# Nanobody substitutions against a Pseudomonas DUF1652 protein

The target was a DUF1652 domain-containing protein from Pseudomonas, possibly a single domain of it. The site studied lay mainly on helices, with adjoining loops and a strand.

Target: MFLSALELRNIIESSFLPRRCQCTLSPDMSMTVKVYADGETDQLDLVKTGIDAHQLNGCREINELIAVLRTDLQKHYTEPGHNQGLRKAF

Starting nanobody: QVQLVESGGGLVQPGGSLRLSCAASGFTFSDNDMSWVRQAPGEGFEWVSSIFTNGLKLDGDSAKGRFTTSRDDAKNTLYLQMSNLQPEDTGVYYCATIQSRSSRRRHISWGQGTQVTVSS

Every structure and binding outcome reported here was computed, not measured. Each design was compared with its parent, the best design up to that point. Substitutions are always in the nanobody, and numbering is sequential along each chain.

## F52→H

F52, in CDR2, packed against target I11 and S14. The substitution weakened predicted affinity. No reliable pose emerged, leaving the cause unclear.

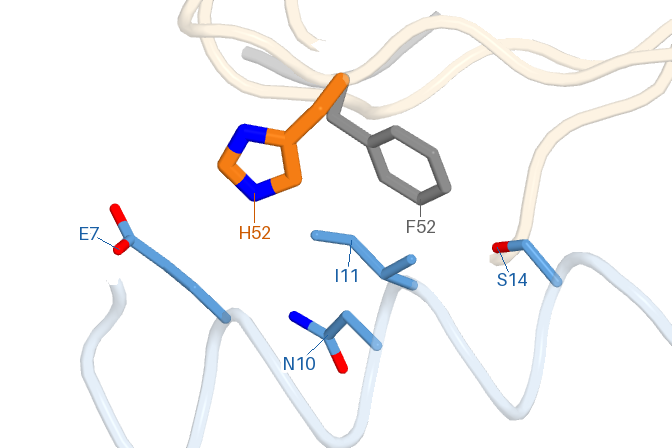
F52→H near target I11 and S14, with the old side chain gray, the new one orange and target residues blue. Here and below, any dashes link polar atoms that lie close in one sampled model; the discussion ignores those that don't recur across predictions.

## N54→D

N54, also in CDR2, rested on target E7. Modelled engagement waned, and the complex was poorly defined. A carboxylate beside E7 may have been repelled.

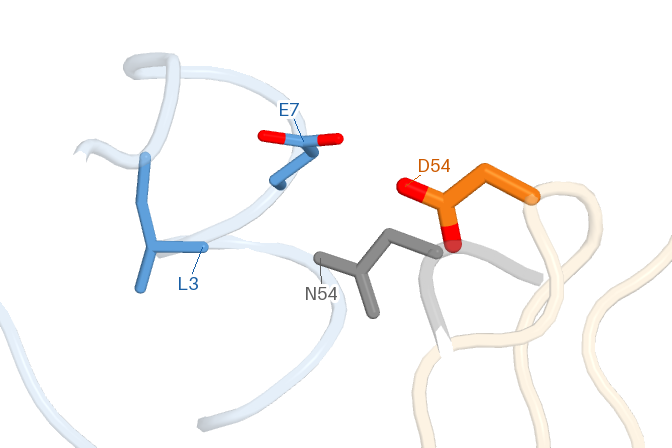
N54→D near target L3 and E7.

## L56→F + I98→S + R105→S + I108→K

L56 touched target M1, I11 and C59. In CDR3, I98 and I108 met target L17, I108 also met P18, and R105 formed salt bridges with target E40 and D42. The set appeared unfavorable to predicted binding. The pose was uncertain, possibly because polar groups had replaced hydrophobic cover over L17.

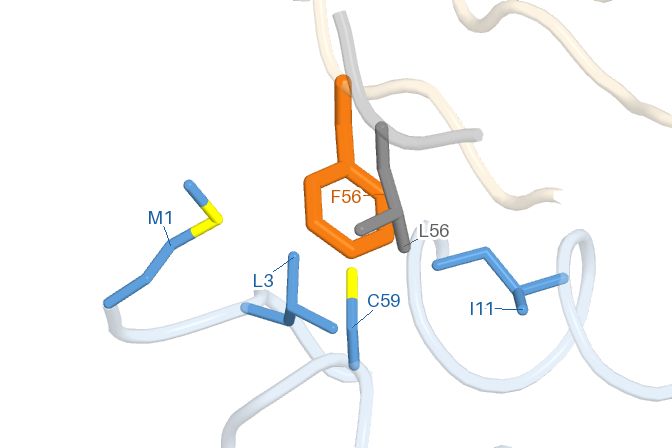
L56→F near target M1, I11 and C59.

## S50→D + L56→I + R104→P + R105→Y

S50 grazed target S14 and R104 grazed target R20, while L56 and R105 held the contacts described above. Predicted binding was down. Without a dependable pose, no single substitution could be blamed.

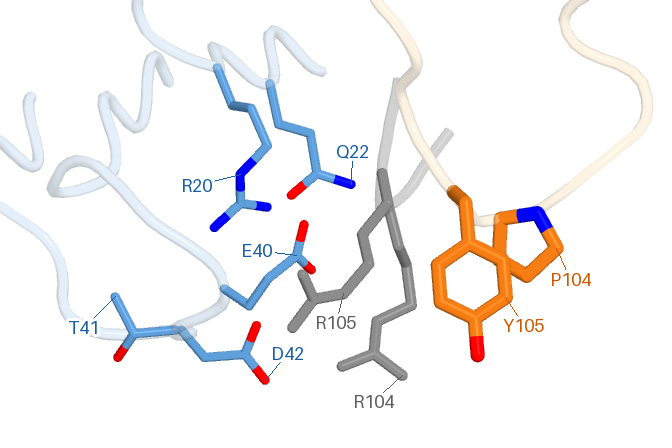
R104→P + R105→Y overlaid on the parent's pose, near target R20, E40 and D42.

## S35→E + S50→V + R104→K

S35, in CDR1, lightly touched target S14 and L17, and the other two contacts were similarly marginal. The computed outcome was a loss, with no settled pose. Larger side chains may have crowded target S14.

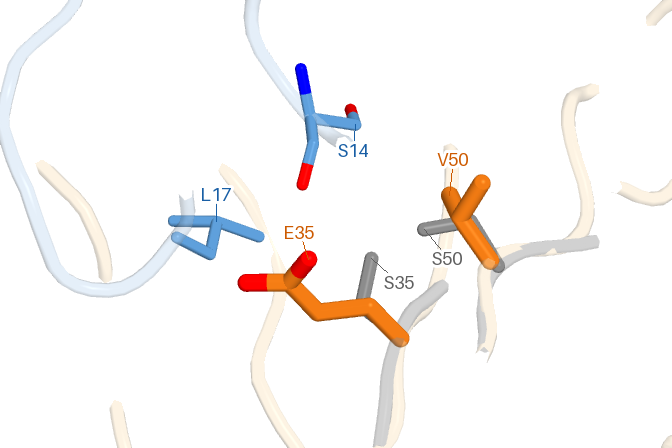
S35→E + S50→V overlaid on the parent's pose, near target S14 and L17.

## F52→Y + L58→V + S103→T

F52 and L58 flanked target I11, and S103 made a backbone hydrogen bond with target Q22. Though conservative, the substitutions lowered predicted affinity. The model was too uncertain to show why.

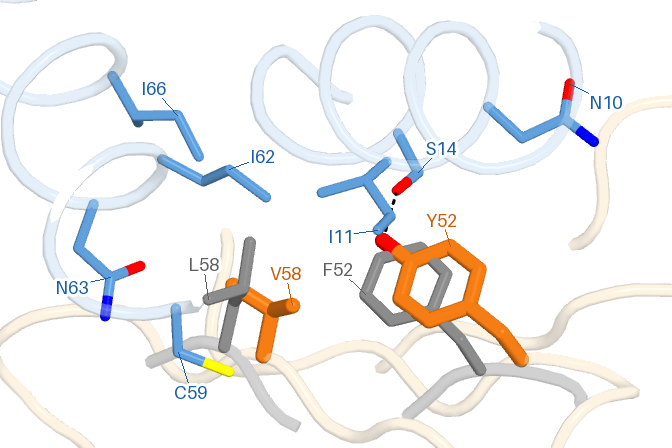
F52→Y + L58→V near target I11, S14 and I62.

## S35→T + L56→E + I108→T

S35 and I108 bordered target L17, and L56 lay against target M1, I11 and C59. Predicted engagement fell, and no pose was trustworthy. Placing glutamate on a nonpolar patch was one plausible cost.

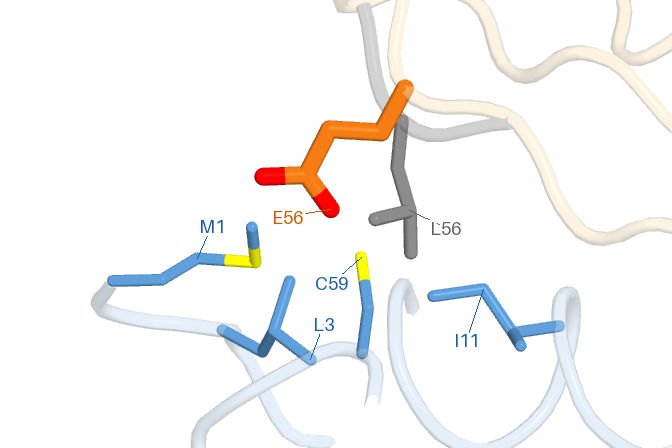
L56→E overlaid on the parent's pose, near target M1, I11 and C59.

## D33→S + F52→H + L56→M + S100→R

D33 brushed target N10, F52 and L56 packed on target I11, and S100 had no stable partner. The combination seemed favorable to modelled binding and became the parent.

R100 packed on target L6, hydrogen-bonded to N10 and formed a salt bridge with E13, despite nearby R9. M56 reached target L3, G58, C59 and I62, while H52 retained I11. Elsewhere, R106 gained target C21 and Q22, and R105 lost D42. Arginine's reach and methionine's flexibility may have helped, but neither was isolated. F52→H, detrimental alone, was evidently acceptable in this company.

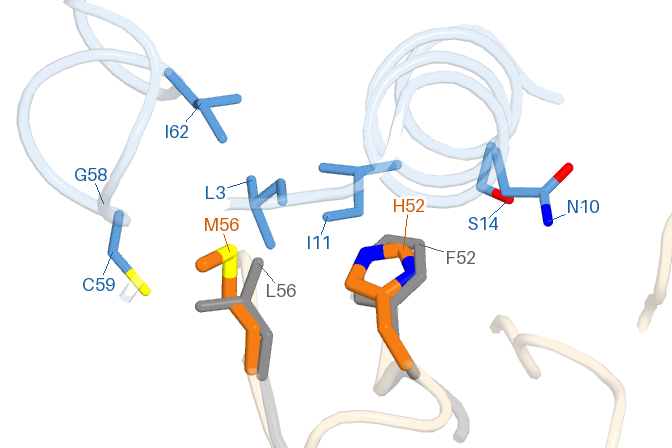
L56→M + F52→H near target L3, I11, C59 and I62.

## S33→M + S35→L + L58→P

The serines lightly touched target S14, and L58 packed on target I11 and N63. Predicted binding was sharply down, with no credible pose. Added bulk or a proline-distorted CDR2 could have been responsible.

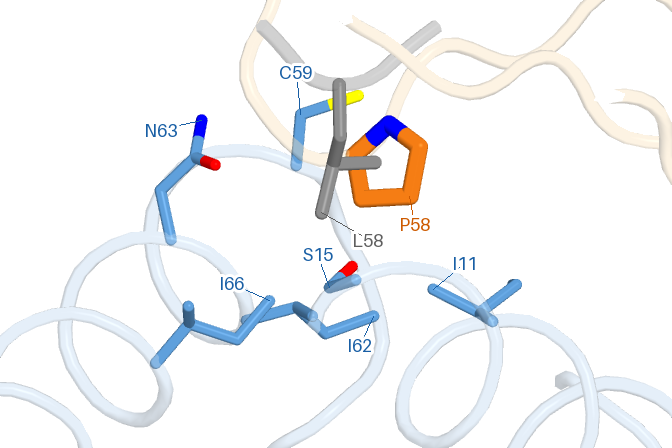
L58→P overlaid on the parent's pose, near target I11, I62 and N63.

## R104→D + R106→L + I108→T

R104 had no steady contact, R106 formed a salt bridge with target E13 and touched C21 and Q22, and I108 met target L17. The computed result was a gain, and all three were carried forward.

L106 packed on E13, T108 kept L17, D104 approached target R9 and Q22, and S103 gained hydrogen bonds to R9. A less positive CDR3 may have sat more comfortably beside that arginine.

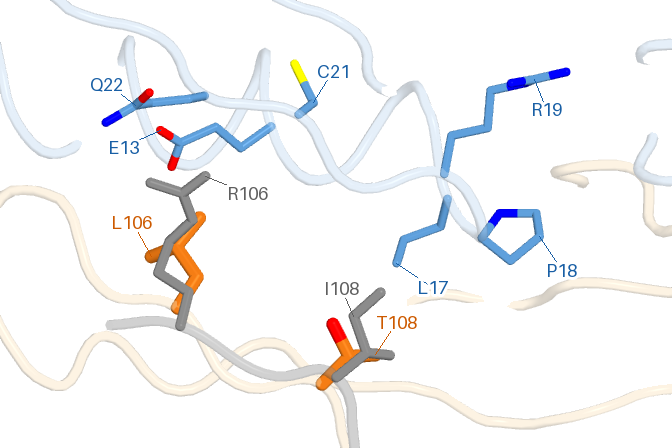
R106→L + I108→T near target E13, L17 and C21.

## R101→L

R101, in CDR3, made no persistent target contact. The substitution improved predicted affinity and was retained. L101 made none either, and M56 lost target M1, so the contacts did not explain the gain.

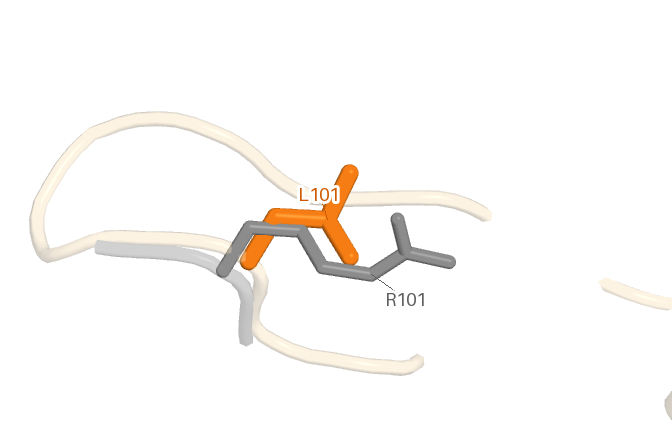
R101→L, with no target residue close enough to draw.

## L106→D

L106 packed against target E13. Modelled engagement dropped steeply, and the pose became unreliable. Since arginine and leucine had both been accommodated here, repulsion between aspartate and E13 was a likely cause.

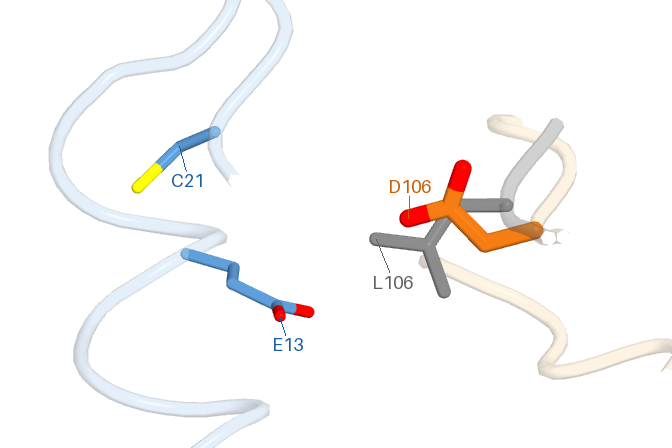
L106→D near target E13 and C21.

## H52→M + N54→K + T108→V

H52 packed on target I11, N54 skimmed target L3, E7 and I11, and T108 met target L17. The set appeared strongly unfavorable to predicted binding. No clear pose explained it, and a positive charge near E7 did not rescue the combination.

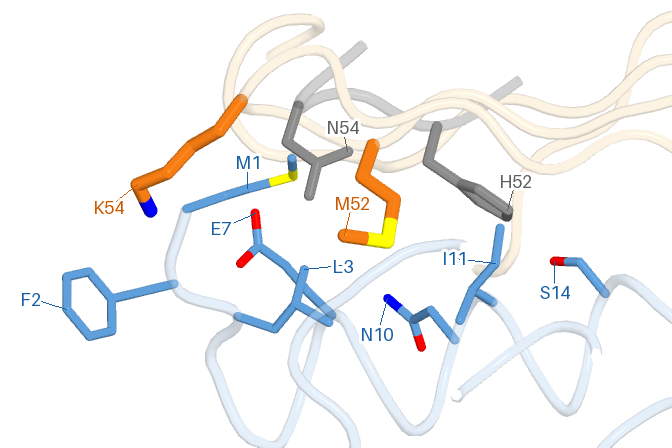
H52→M + N54→K near target L3, E7 and I11.

## S50→Q

S50, in CDR2, only grazed target S14. Computed binding was far down. Yet Q50 packed on target I11 and hydrogen-bonded to its backbone and to target S15, while M56 gained I11 and lost G58. The longer side chain may have displaced its neighbors, so added hydrogen bonds did not mean a better fit.

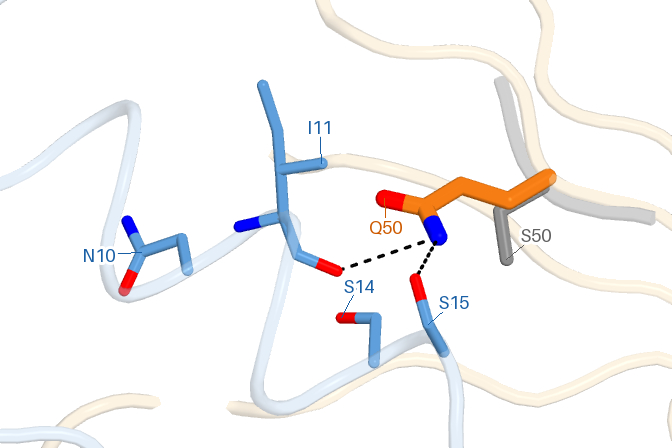
S50→Q near target I11, S14 and S15.

## H52→F + M56→L + R100→P

H52 touched target I11, M56 covered the patch around target C59, and R100 engaged target L6, N10 and E13. The predicted outcome was a large loss, without a well-defined complex. Two substitutions restored starting residues, while proline removed R100's polar chemistry and may have bent CDR3.

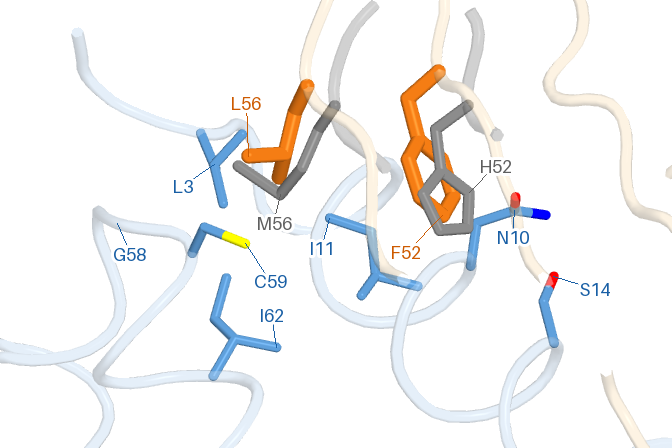
M56→L + H52→F near target L3, I11 and C59.

## H52→M + D59→Y + A96→Y

H52 lay on target I11, while D59 and A96 barely reached target N63 and L17, respectively. The substitutions greatly weakened predicted affinity. No pose could be trusted, and the tyrosines may have lacked room.

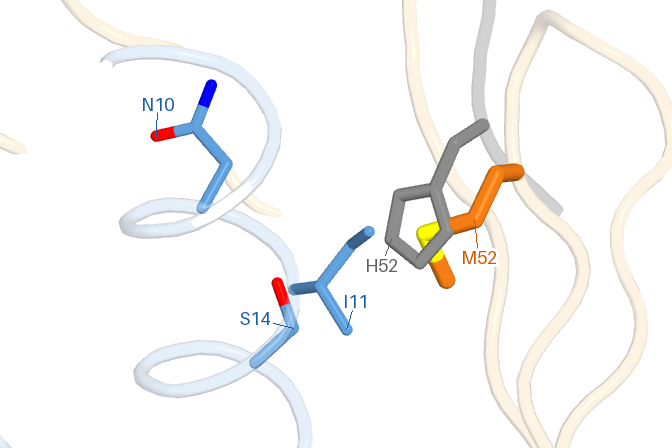
H52→M near target N10, I11 and S14.

## D59→Q + S103→D + R105→S

D59 brushed target N63, S103 hydrogen-bonded to target R9, and R105 no longer had a steady partner. Predicted engagement intensified, making this design the parent.

The new side chains touched little. Instead, D104 gained a salt bridge with R9 and a backbone hydrogen bond with target Q22, and framework W47 reached target L17. The benefit may therefore have come from a repositioned, more acidic CDR3.

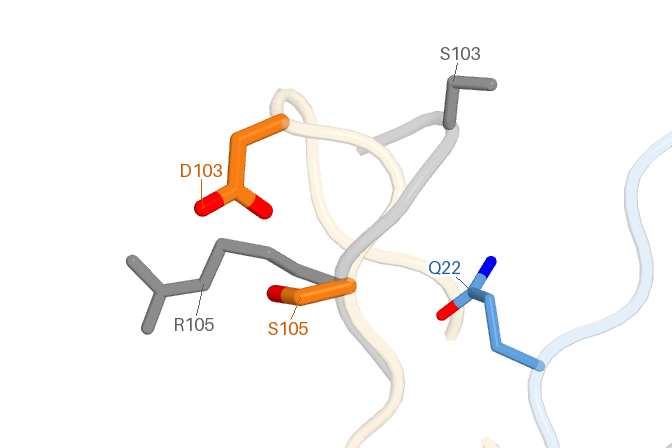
S103→D + R105→S near target Q22, with the parent overlaid on the new pose.

## S35→G + L58→F + R100→G + L106→Q

S35 bordered target S14 and L17, and L58 packed on target I11, I62 and N63. R100 and L106 both engaged target E13. The combination seemed highly unfavorable to modelled binding.

F58 added target I66, and Q106 hydrogen-bonded to target E13 and C21. However, G100 had no steady contact, and D104 lost its R9 salt bridge and Q22 backbone bond. Those losses probably outweighed the additions.

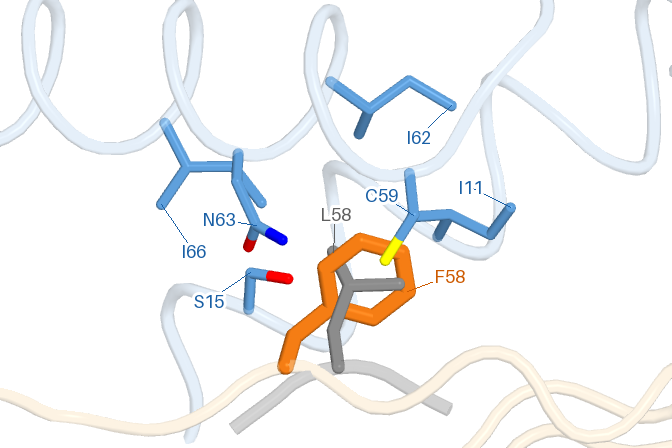
L58→F near target I11, I62, N63 and I66.

## N54→Y + R100→Y + D104→Y

N54 lay loosely by target E7, while R100 and D104 formed salt bridges with target E13 and R9, respectively. Predicted binding was markedly down.

Y54 hydrogen-bonded to E7, Y100 to target N10 and E13, and Y104 through its backbone to R9. Both salt bridges vanished, however, as did L106's packing on E13. Neutral contacts apparently could not replace the charge pairs.

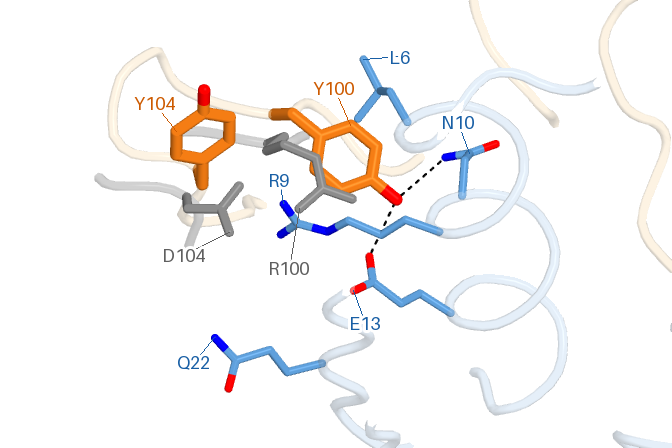
R100→Y + D104→Y near target R9, N10, E13 and Q22.

## The best design and what the target favors

The best design overall arose from D59→Q + S103→D + R105→S and retained the three earlier accepted steps. Its predicted binding far exceeded that of the start, and its modelled interface was confident.

Final nanobody: QVQLVESGGGLVQPGGSLRLSCAASGFTFSDNSMSWVRQAPGEGFEWVSSIHTNGMKLQGDSAKGRFTTSRDDAKNTLYLQMSNLQPEDTGVYYCATIQRLSDDSLHTSWGQGTQVTVSS

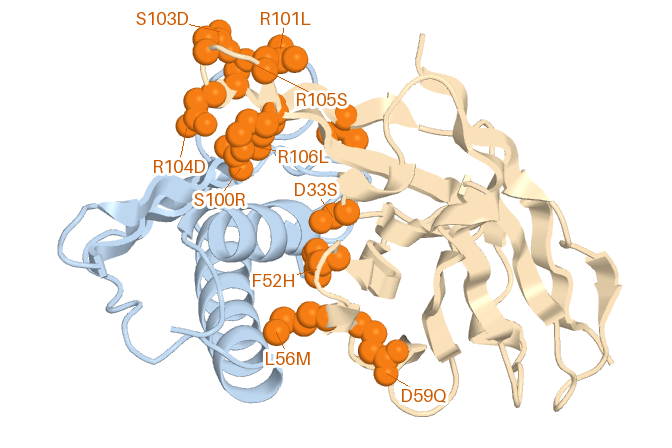
The final complex, with the target pale blue, the nanobody pale orange and side chains that differ from the start as orange spheres.

The predictions favored complementary charges against one target helix: binder R100 for target E13, with further contacts to L6 and N10, and binder D104 for target R9 and Q22. Binder L106 supplied nonpolar packing on E13.

Two largely hydrophobic patches carried the rest. Binder H52 and the aliphatic L58 covered target I11, with flexible M56 alongside on target L3, G58 and C59. Target L17 and P18 were covered by framework V37, F45, W47 and W110, together with I98 and T108 of CDR3. Most of these preferences came from combined substitutions or unchanged residues and remained tentative.

Single substitutions gave the clearest guidance. The models favored leucine over arginine at binder position 101 and small serine over glutamine at 50, and they disfavored aspartate at 54 and 106, beside target glutamates. Combined substitutions also argued against enlarging binder S35, placing proline at 58 or 100, and trading the salt bridges for more numerous neutral contacts.